# Editing a minibinder against the acyltransferase YncA

The target is the L-amino acid N-acyltransferase YncA from Intrasporangiaceae.

Target sequence: MPQPEQQQVLVRDATSADGEAVADVFLAARHTAMPWLWSPRTEEEVRWWFGGLPERTDGRVLVAERDGAVVGFAEVLPGELNHLYVDPQAQGGGVGTALFSRATELEPEGFELWTFQRNARARAFYEARGCREVYETDGADNEEREPDVRIAWAPA

Starting minibinder: NKEEMRRLFDFAKVMRKELRRIKREKGEVSDEDFERAFEALEKEVREEIPPETADLFLSFFRAESKKLMRLLN

This is the structural model for those sequences.
Amino acid sequence: MPQPEQQQVLVRDATSADGEAVADVFLAARHTAMPWLWSPRTEEEVRWWFGGLPERTDGRVLVAERDGAVVGFAEVLPGELNHLYVDPQAQGGGVGTALFSRATELEPEGFELWTFQRNARARAFYEARGCREVYETDGADNEEREPDVRIAWAPA
Amino acid sequence: NKEEMRRLFDFAKVMRKELRRIKREKGEVSDEDFERAFEALEKEVREEIPPETADLFLSFFRAESKKLMRLLN
């Protein structure tokens, strides 16, 4: 088998220097995957909040690098996958899978997560990796007021 | 600005620890427990952080903490 150009995904802990890239990925990924989603936040406010995520987290923030660029990130808390986002231009290259696999290694007893019910791509992504949907909400308790769904992962 | 962010990180961590402690001791974190902890946080933040930054932080933190409350309970 020939050795084609390899675009290997490296997953590492984020540092404070990654804050801008994390915010960039968050904004791009949400805009592309959820253009229908209303947000009470401006882009500048989001950059402020997510730019500080690597230092603010109570858990682990992981970034995925490909070709020297941050193309994805995840935040893993005890029992929770709080964030997992992939740059739209890097989708389909295993970045989400690499971040998810690291989350299962960090939380091997299981974890849960939220995603919006209308985010069909995210729901399919988690189902393909052995997650199950636990219950749906009407969205009253999230700031977007968008119906979400609780999803659970557990080891086999 | 960096100093403000570090103060905010410290405030957030203290409150999250308190919510987890309540969960361990009582089995759940009631809305009353949350609001009491948040009120204490708000008082400390507003004493040390400029008003606009405090407002923004507290708004984000409340939203994120409500998501955590759904996990804890």

All structures here are computed, and each effect reflects how a prediction model rates the interface, not a measurement.

## 1. E64D + N73Y

Glu64, in the binder's third helix, lies against target Trp49, while the terminal Asn73 has no lasting contact. The pair is predicted to be advantageous and becomes the current lead.

Asp64 hydrogen bonds to target Asn82, and Tyr73 stays free. The binder also gains contacts from Arg20 to target Asp58, Phe61 to Trp49 and Lys67 to Trp114. The shorter acid may let the helix seat better, though neither edit is tested alone.

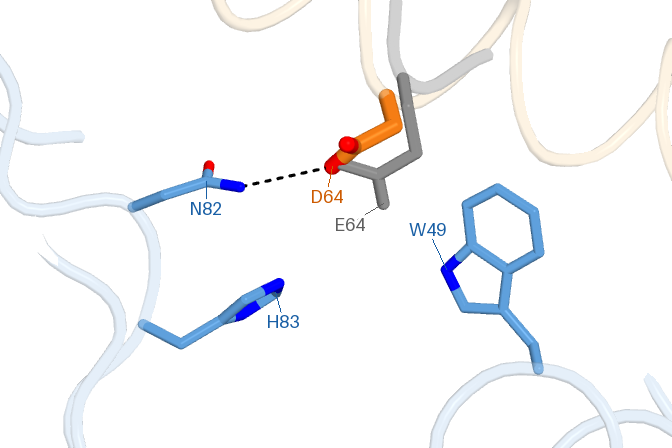
E64D beside target Trp49, Asn82 and His83, with the old side chain gray, the new one orange and target residues blue. Here and below, any dashes link polar atoms that lie close in one sampled model; the description keeps to bonds found in a majority of the models.

## 2. K67N + Y73H

Binder Lys67, in the third helix, hydrogen bonds to target Asn82 and, through backbone, to Trp114, which it also rests against. Tyr73 has no stable partner. This candidate scores below the current lead.

Asn67 still touches Trp114 but loses the hydrogen bonds, and His73 remains free. Asparagine probably lacks the reach and positive charge that suit position 67.

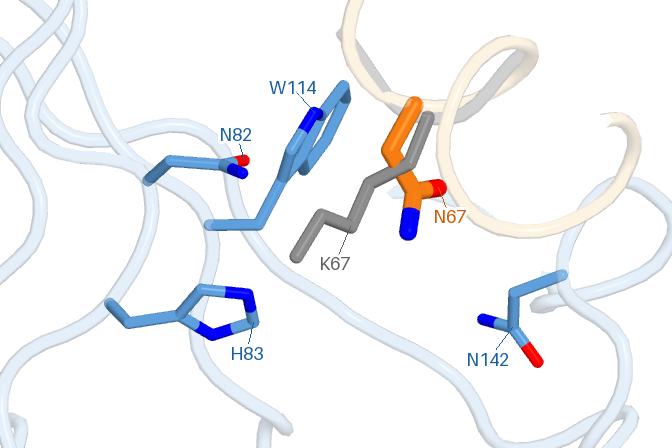
K67N with target Asn82, His83, Trp114 and Asn142.

## 3. R16T + K67Y

Arg16, in the binder's first helix, meets target Asp58, and Lys67 links target Asn82 and Trp114. The predicted effect is negative.

Thr16 keeps contact with Asp58, but Tyr67 only grazes target Glu80 and Asn82. Binder Asp64 switches its hydrogen bond from Asn82 to Trp49, and binder Leu68 leaves target Leu77. A rigid ring seems a poor substitute for the flexible lysine, although losing the charge at 16 may contribute.

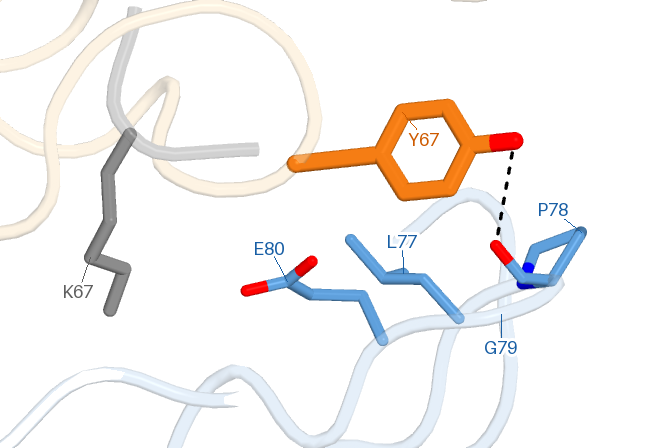
K67Y near target Leu77, Pro78, Gly79 and Glu80, with the old binder superimposed on the new pose.

## 4. E28R

Glu28 sits in a binder loop without any persistent target contact. Reversing its charge is predicted to be tolerated, with no clear change, and the current lead stays.

Arg28 finds no partner either. The hydrogen bond from binder Asp64 to target Asn82 disappears, which suggests that this bond can be lost at little cost.

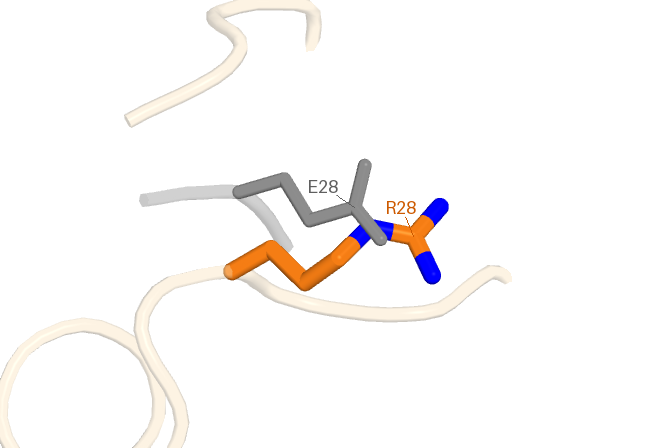
E28R, with no target residue near enough to draw.

## 5. L56I + K67E

In the binder's third helix, Leu56 rests on target Glu45 and Trp48, while Lys67 engages target Asn82 and Trp114. These edits are predicted to weaken binding greatly.

Ile56 keeps the leucine's partners. Glu67 still touches Trp114, but loses the hydrogen bonds and brings a negative charge close to target Asp148. Binder Asp64 also releases Asn82. Repulsion is a likely cause, though a cost from the branched isoleucine cannot be excluded.

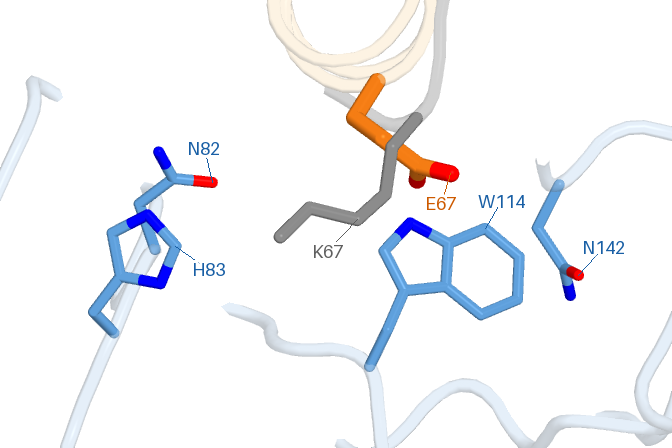
K67E among target Asn82, His83, Trp114 and Asn142.

## 6. R20D + F61Y

Binder Arg20, in the first helix, forms a salt bridge with target Asp58 and leans on Pro78. Phe61, in the third, contacts target Trp49. The candidate comes out behind in the prediction.

Tyr61 stays on Trp49, but Asp20 has no partner. The binder shifts, and its Lys67 loses the backbone hydrogen bond to target Trp114. A short acid cannot pair with Asp58, which plausibly frees this end of the first helix.

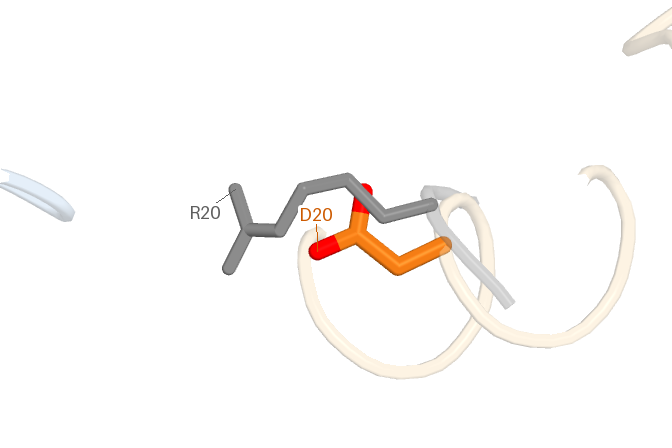
R20D with the old binder superimposed on the new pose and no target residue close enough to show.

## 7. F9E + K23H

Both positions belong to the binder's first helix. Phe9 covers target Glu55 and Arg56, whereas Lys23 makes no regular contact. The result scores far below the current lead.

Glu9 touches the same residues, but now sets its charge beside that of Glu55. His23 remains free. The binder moves, breaking hydrogen bonds from its Asp64 to target Asn82 and its Lys67 to Trp114. Trading a nonpolar ring for a repelled acid is the likeliest explanation.

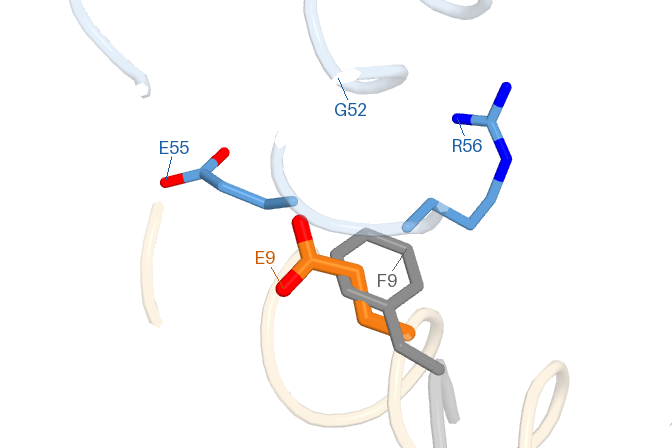
F9E facing target Gly52, Glu55 and Arg56.

## 8. L56P + L72A

Binder Leu56 contacts target Glu45 and Trp48, and Leu72, in the binder's tail, lies on target Tyr135. The combination is predicted to be severely damaging.

Pro56 only brushes Trp48, and Ala72 loses Tyr135. In the altered pose, binder Phe60 reaches target Val46, while Lys67 gives up its bond to the backbone of target Asn82. Both edits remove nonpolar surface, and proline may also distort the helix.

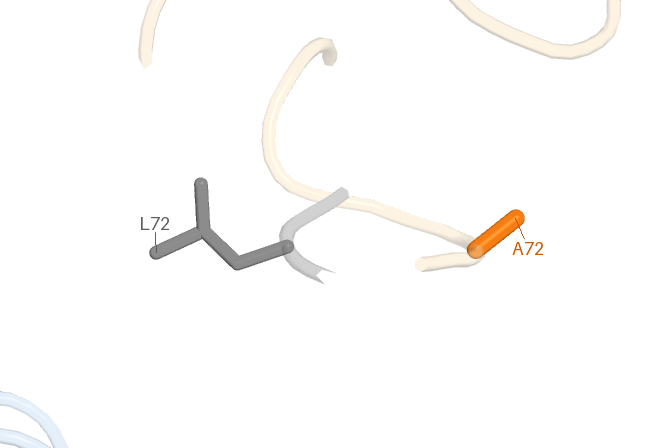
L72A with the old binder overlaid on the new pose and no target residue within drawing range.

## 9. A63L + L71F

Ala63, in the binder's third helix, touches target Glu143, and Leu71 in the tail touches target Arg150. Enlarging both has a negative predicted effect.

The contacts persist, Phe71 adds target Trp114, and binder Lys13 bonds to the backbone of target Glu55. However, hydrogen bonds are lost from binder Ser59 to target Arg41 and from Lys67 to Asn82 and Trp114. The added bulk may push the helix off its polar partners.

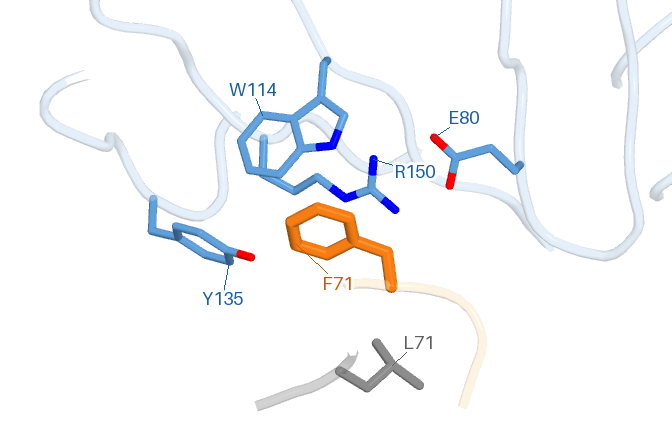
L71F among target Glu80, Trp114, Tyr135 and Arg150, with the old binder overlaid on the new pose.

## 10. E39A

Glu39 belongs to the binder's second helix and has no lasting contact with the target. This candidate scores level with the current lead and is not kept.

Ala39 is equally uninvolved, so the charge here seems dispensable. A hydrogen bond appears between binder Lys13 and the backbone of target Glu55, without evident benefit.

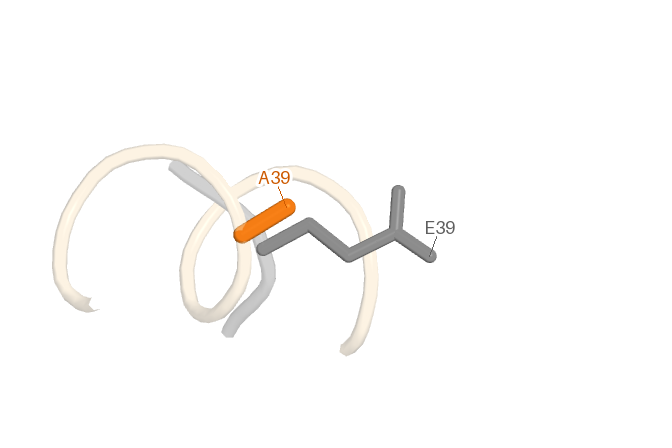
E39A, with no target residue close enough to appear.

## 11. F60V + L68M

In the binder's third helix, Phe60 fits against target Arg41, Glu45 and Trp49, and Leu68 against target Leu77, Glu80 and Asn82. The candidate falls far behind in the prediction.

Val60 reaches only Trp49, and Met68 disengages. Binder Asp64 and Lys67 lose their hydrogen bonds to Asn82, and binder Arg16 approaches the similarly charged target Arg56. Weakening separate anchors on one helix probably loosens the stretch between them.

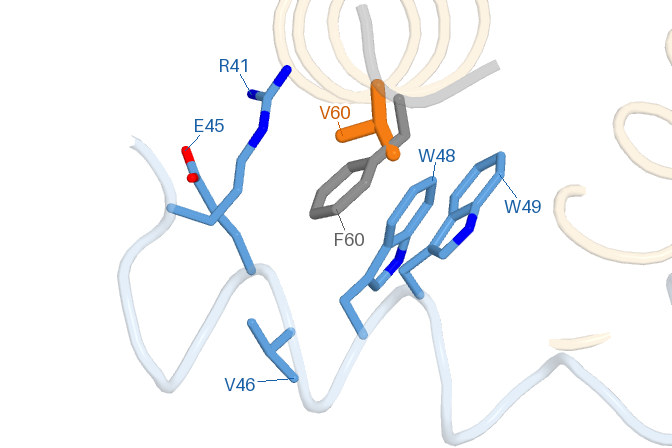
F60V with target Arg41, Glu45, Val46, Trp48 and Trp49.

## 12. F60W

Here binder Phe60 alone is changed, at its site among target Arg41, Glu45 and Trp49. The edit is predicted to weaken binding.

Trp60 retains those neighbors and adds target Val46 and Phe50, while binder Asp64 loses its bond to target Asn82. Wider contact does not ensure a better fit: the indole may be too large for the helix to settle as before.

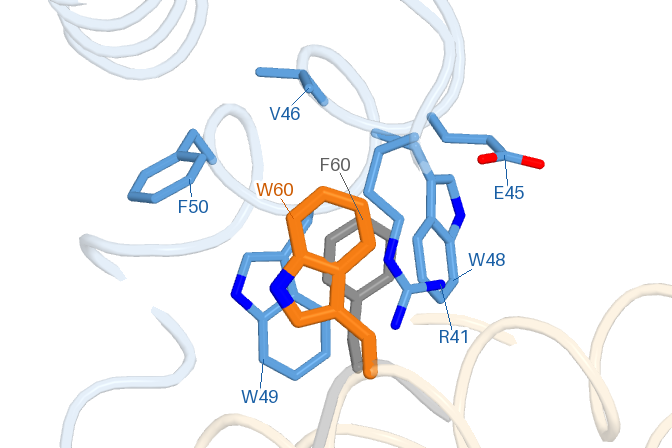
F60W surrounded by target Arg41, Glu45, Val46, Trp48, Trp49 and Phe50.

## 13. R16K + K67R

Binder Arg16 meets target Asp58, and Lys67 bridges target Asn82 and Trp114. Exchanging the basic residues is predicted to be tolerated, leaving the current lead in place.

Lys16 stays at Asp58. Arg67 keeps both the contact and the backbone hydrogen bond with Trp114, although it and binder Asp64 no longer bond to Asn82. Given the results with asparagine, tyrosine and glutamate, a long positive side chain at 67 appears to matter more than bonding to Asn82.

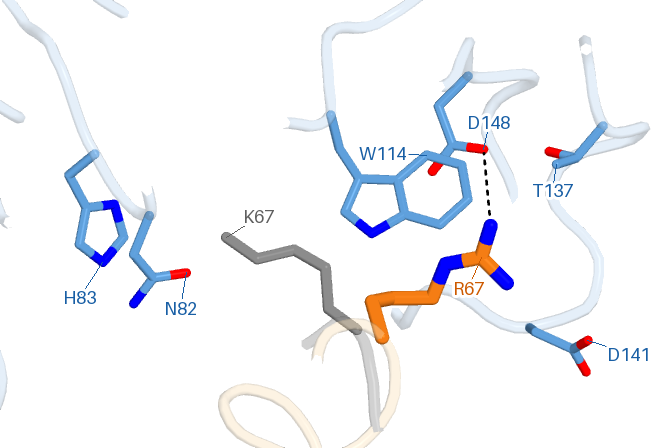
K67R near target Asn82, His83, Trp114, Thr137, Asp141 and Asp148.

## 14. D33E

Asp33, in the binder's second helix, has no regular target partner. Lengthening it is predicted to strengthen binding, and this candidate becomes the current lead.

Glu33 does not engage the target either, so contacts do not explain the gain. Glutamate generally favors helices more than aspartate does, and may steady the binder's fold.

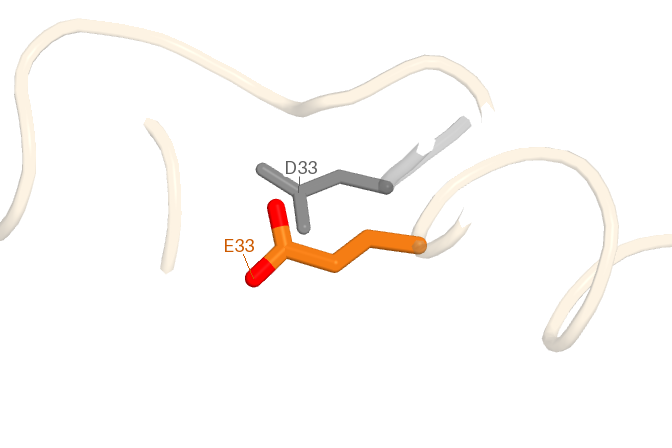
D33E, with no target residue near enough to show.

## 15. E28R + M69F

Neither binder residue, Glu28 in its loop or Met69 at the end of the third helix, holds a contact with the target. The pair comes out ahead in the prediction and is carried forward as the current lead.

Arg28 and Phe69 also stay off the target. Binder Asp64 settles against target Trp49, and binder Lys13 leaves target Asp58. E28R alone was neutral on an earlier lead, which points tentatively to Phe69, perhaps acting within the binder. The contacts offer no clear explanation.

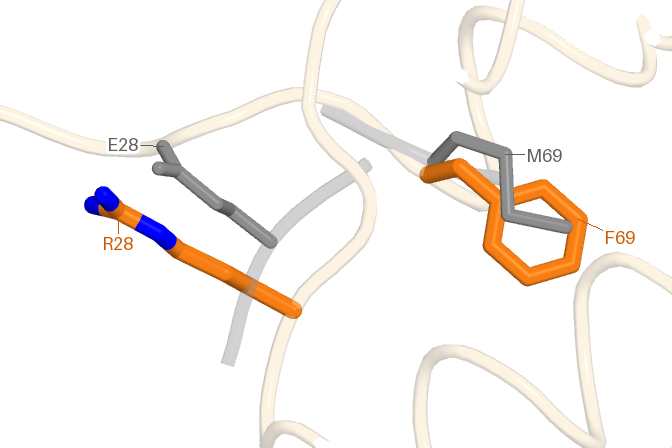
E28R and M69F, with no target residue within drawing range.

## 16. T53V + D64M

In the binder's third helix, Thr53 skims target Trp48, while Asp64 touches target Trp49 and hydrogen bonds to Asn82. The predicted effect is strongly negative.

Val53 remains marginal. Met64 keeps Trp49 but has no bond to Asn82, and binder Lys67 also loses one there. Binder Leu72 leaves target Trp114. Since the Asp64 bond has proved expendable before, the trouble may be a longer, nonpolar side chain disturbing this polar patch.

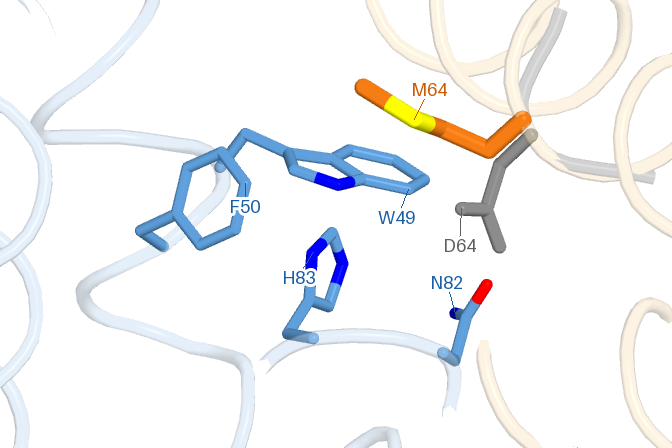
D64M beside target Trp49, Phe50, Asn82 and His83.

## 17. F60G + R70F

Binder Phe60 sits among target Arg41, Glu45 and Trp49. Arg70, in the tail, lies along target Trp114 and forms a salt bridge with Asp148. The edits are predicted to be damaging.

Gly60 and Phe70 make only glancing contacts, and the salt bridge is gone. Binder Phe57 and Asp64 leave Trp49, and Ala63 leaves target Glu143. New contacts from binder Lys13 to target Asp58 and Thr53 to Trp48 apparently cannot replace the lost ring and charge pair.

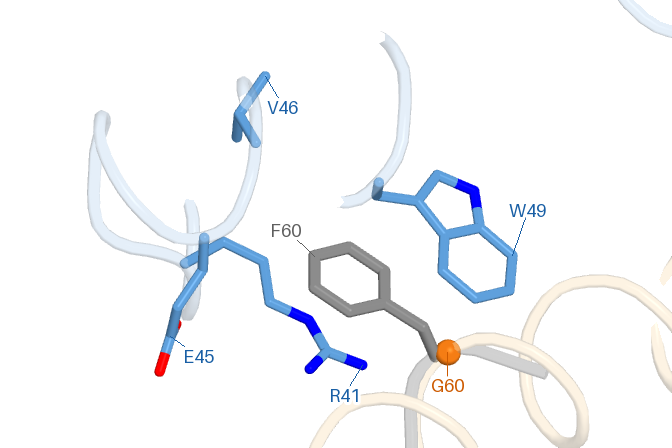
F60G with target Arg41, Glu45, Val46 and Trp49.

## 18. R20W + F60Y

Binder Arg20 pairs with target Asp58 and touches Pro78, while Phe60 contacts target Arg41, Glu45 and Trp49. This candidate scores about the same as the current lead and is not adopted.

Trp20 hydrogen bonds to Asp58 and spreads over target Leu77 and Pro78. Tyr60 keeps Arg41 and Trp49 but not Glu45. Each seems to preserve its position's role, although opposing effects could be canceling.

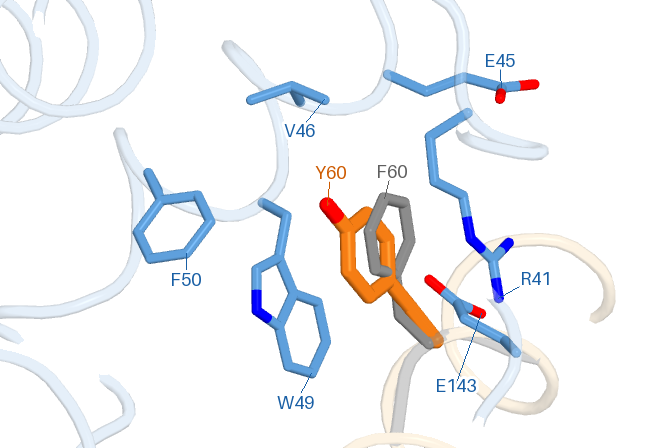
F60Y among target Arg41, Glu45, Val46, Trp49, Phe50 and Glu143.

## 19. L56F + D64P

Binder Leu56 rests on target Glu45 and Trp48, and Asp64 meets target Trp49 and Asn82. This pair is predicted to weaken binding sharply.

The model cannot place the binder reliably, so no new contacts can be assigned. Proline lacks the backbone hydrogen that a helix needs and probably disrupts the third helix. The larger ring at 56 may add strain.

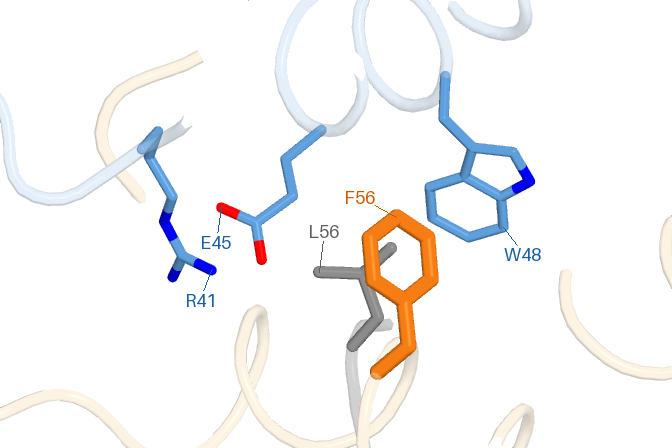
L56F near target Arg41, Glu45 and Trp48.

## What the target wants from a binder

The best design overall is candidate 15, carrying E28R, D33E, E64D, M69F and N73Y. It scores far above the start, and its interface is predicted with confidence.

Final sequence: NKEEMRRLFDFAKVMRKELRRIKREKGRVSDEEFERAFEALEKEVREEIPPETADLFLSFFRADSKKLFRLLY

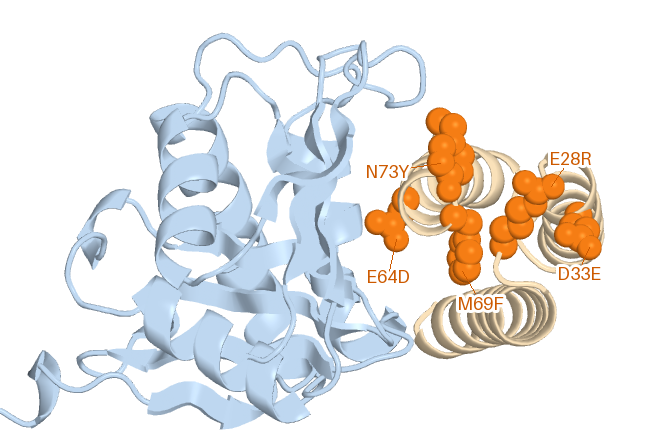
The final complex, with the target pale blue, the binder pale orange and side chains that differ from the start as orange spheres.

The predictions favor a third helix that covers target Trp48 and Trp49 with nonpolar residues: Leu56, Phe57, Phe60 and Phe61. Binder position 60 suits phenylalanine and perhaps tyrosine, while tryptophan and the candidates with small residues there fare worse. Further along, the target appears to want a short acid at 64, lysine or arginine at 67, and leucine at 68 against its Leu77. In the tail, binder Arg70 pairs with target Asp148, and Leu72 covers target Trp114 and Tyr135.

On the first helix, the predictions favor Phe9 over target Glu55 and Arg56, a basic residue at 16, and arginine or possibly tryptophan at 20 to reach target Asp58. Positions away from the interface can also help, as Glu33 shows.

They disfavor acids at binder positions 9, 20 and 67, proline in the third helix, and added bulk at 63 and 71. Most of these preferences come from paired edits, so they remain inferences about each position.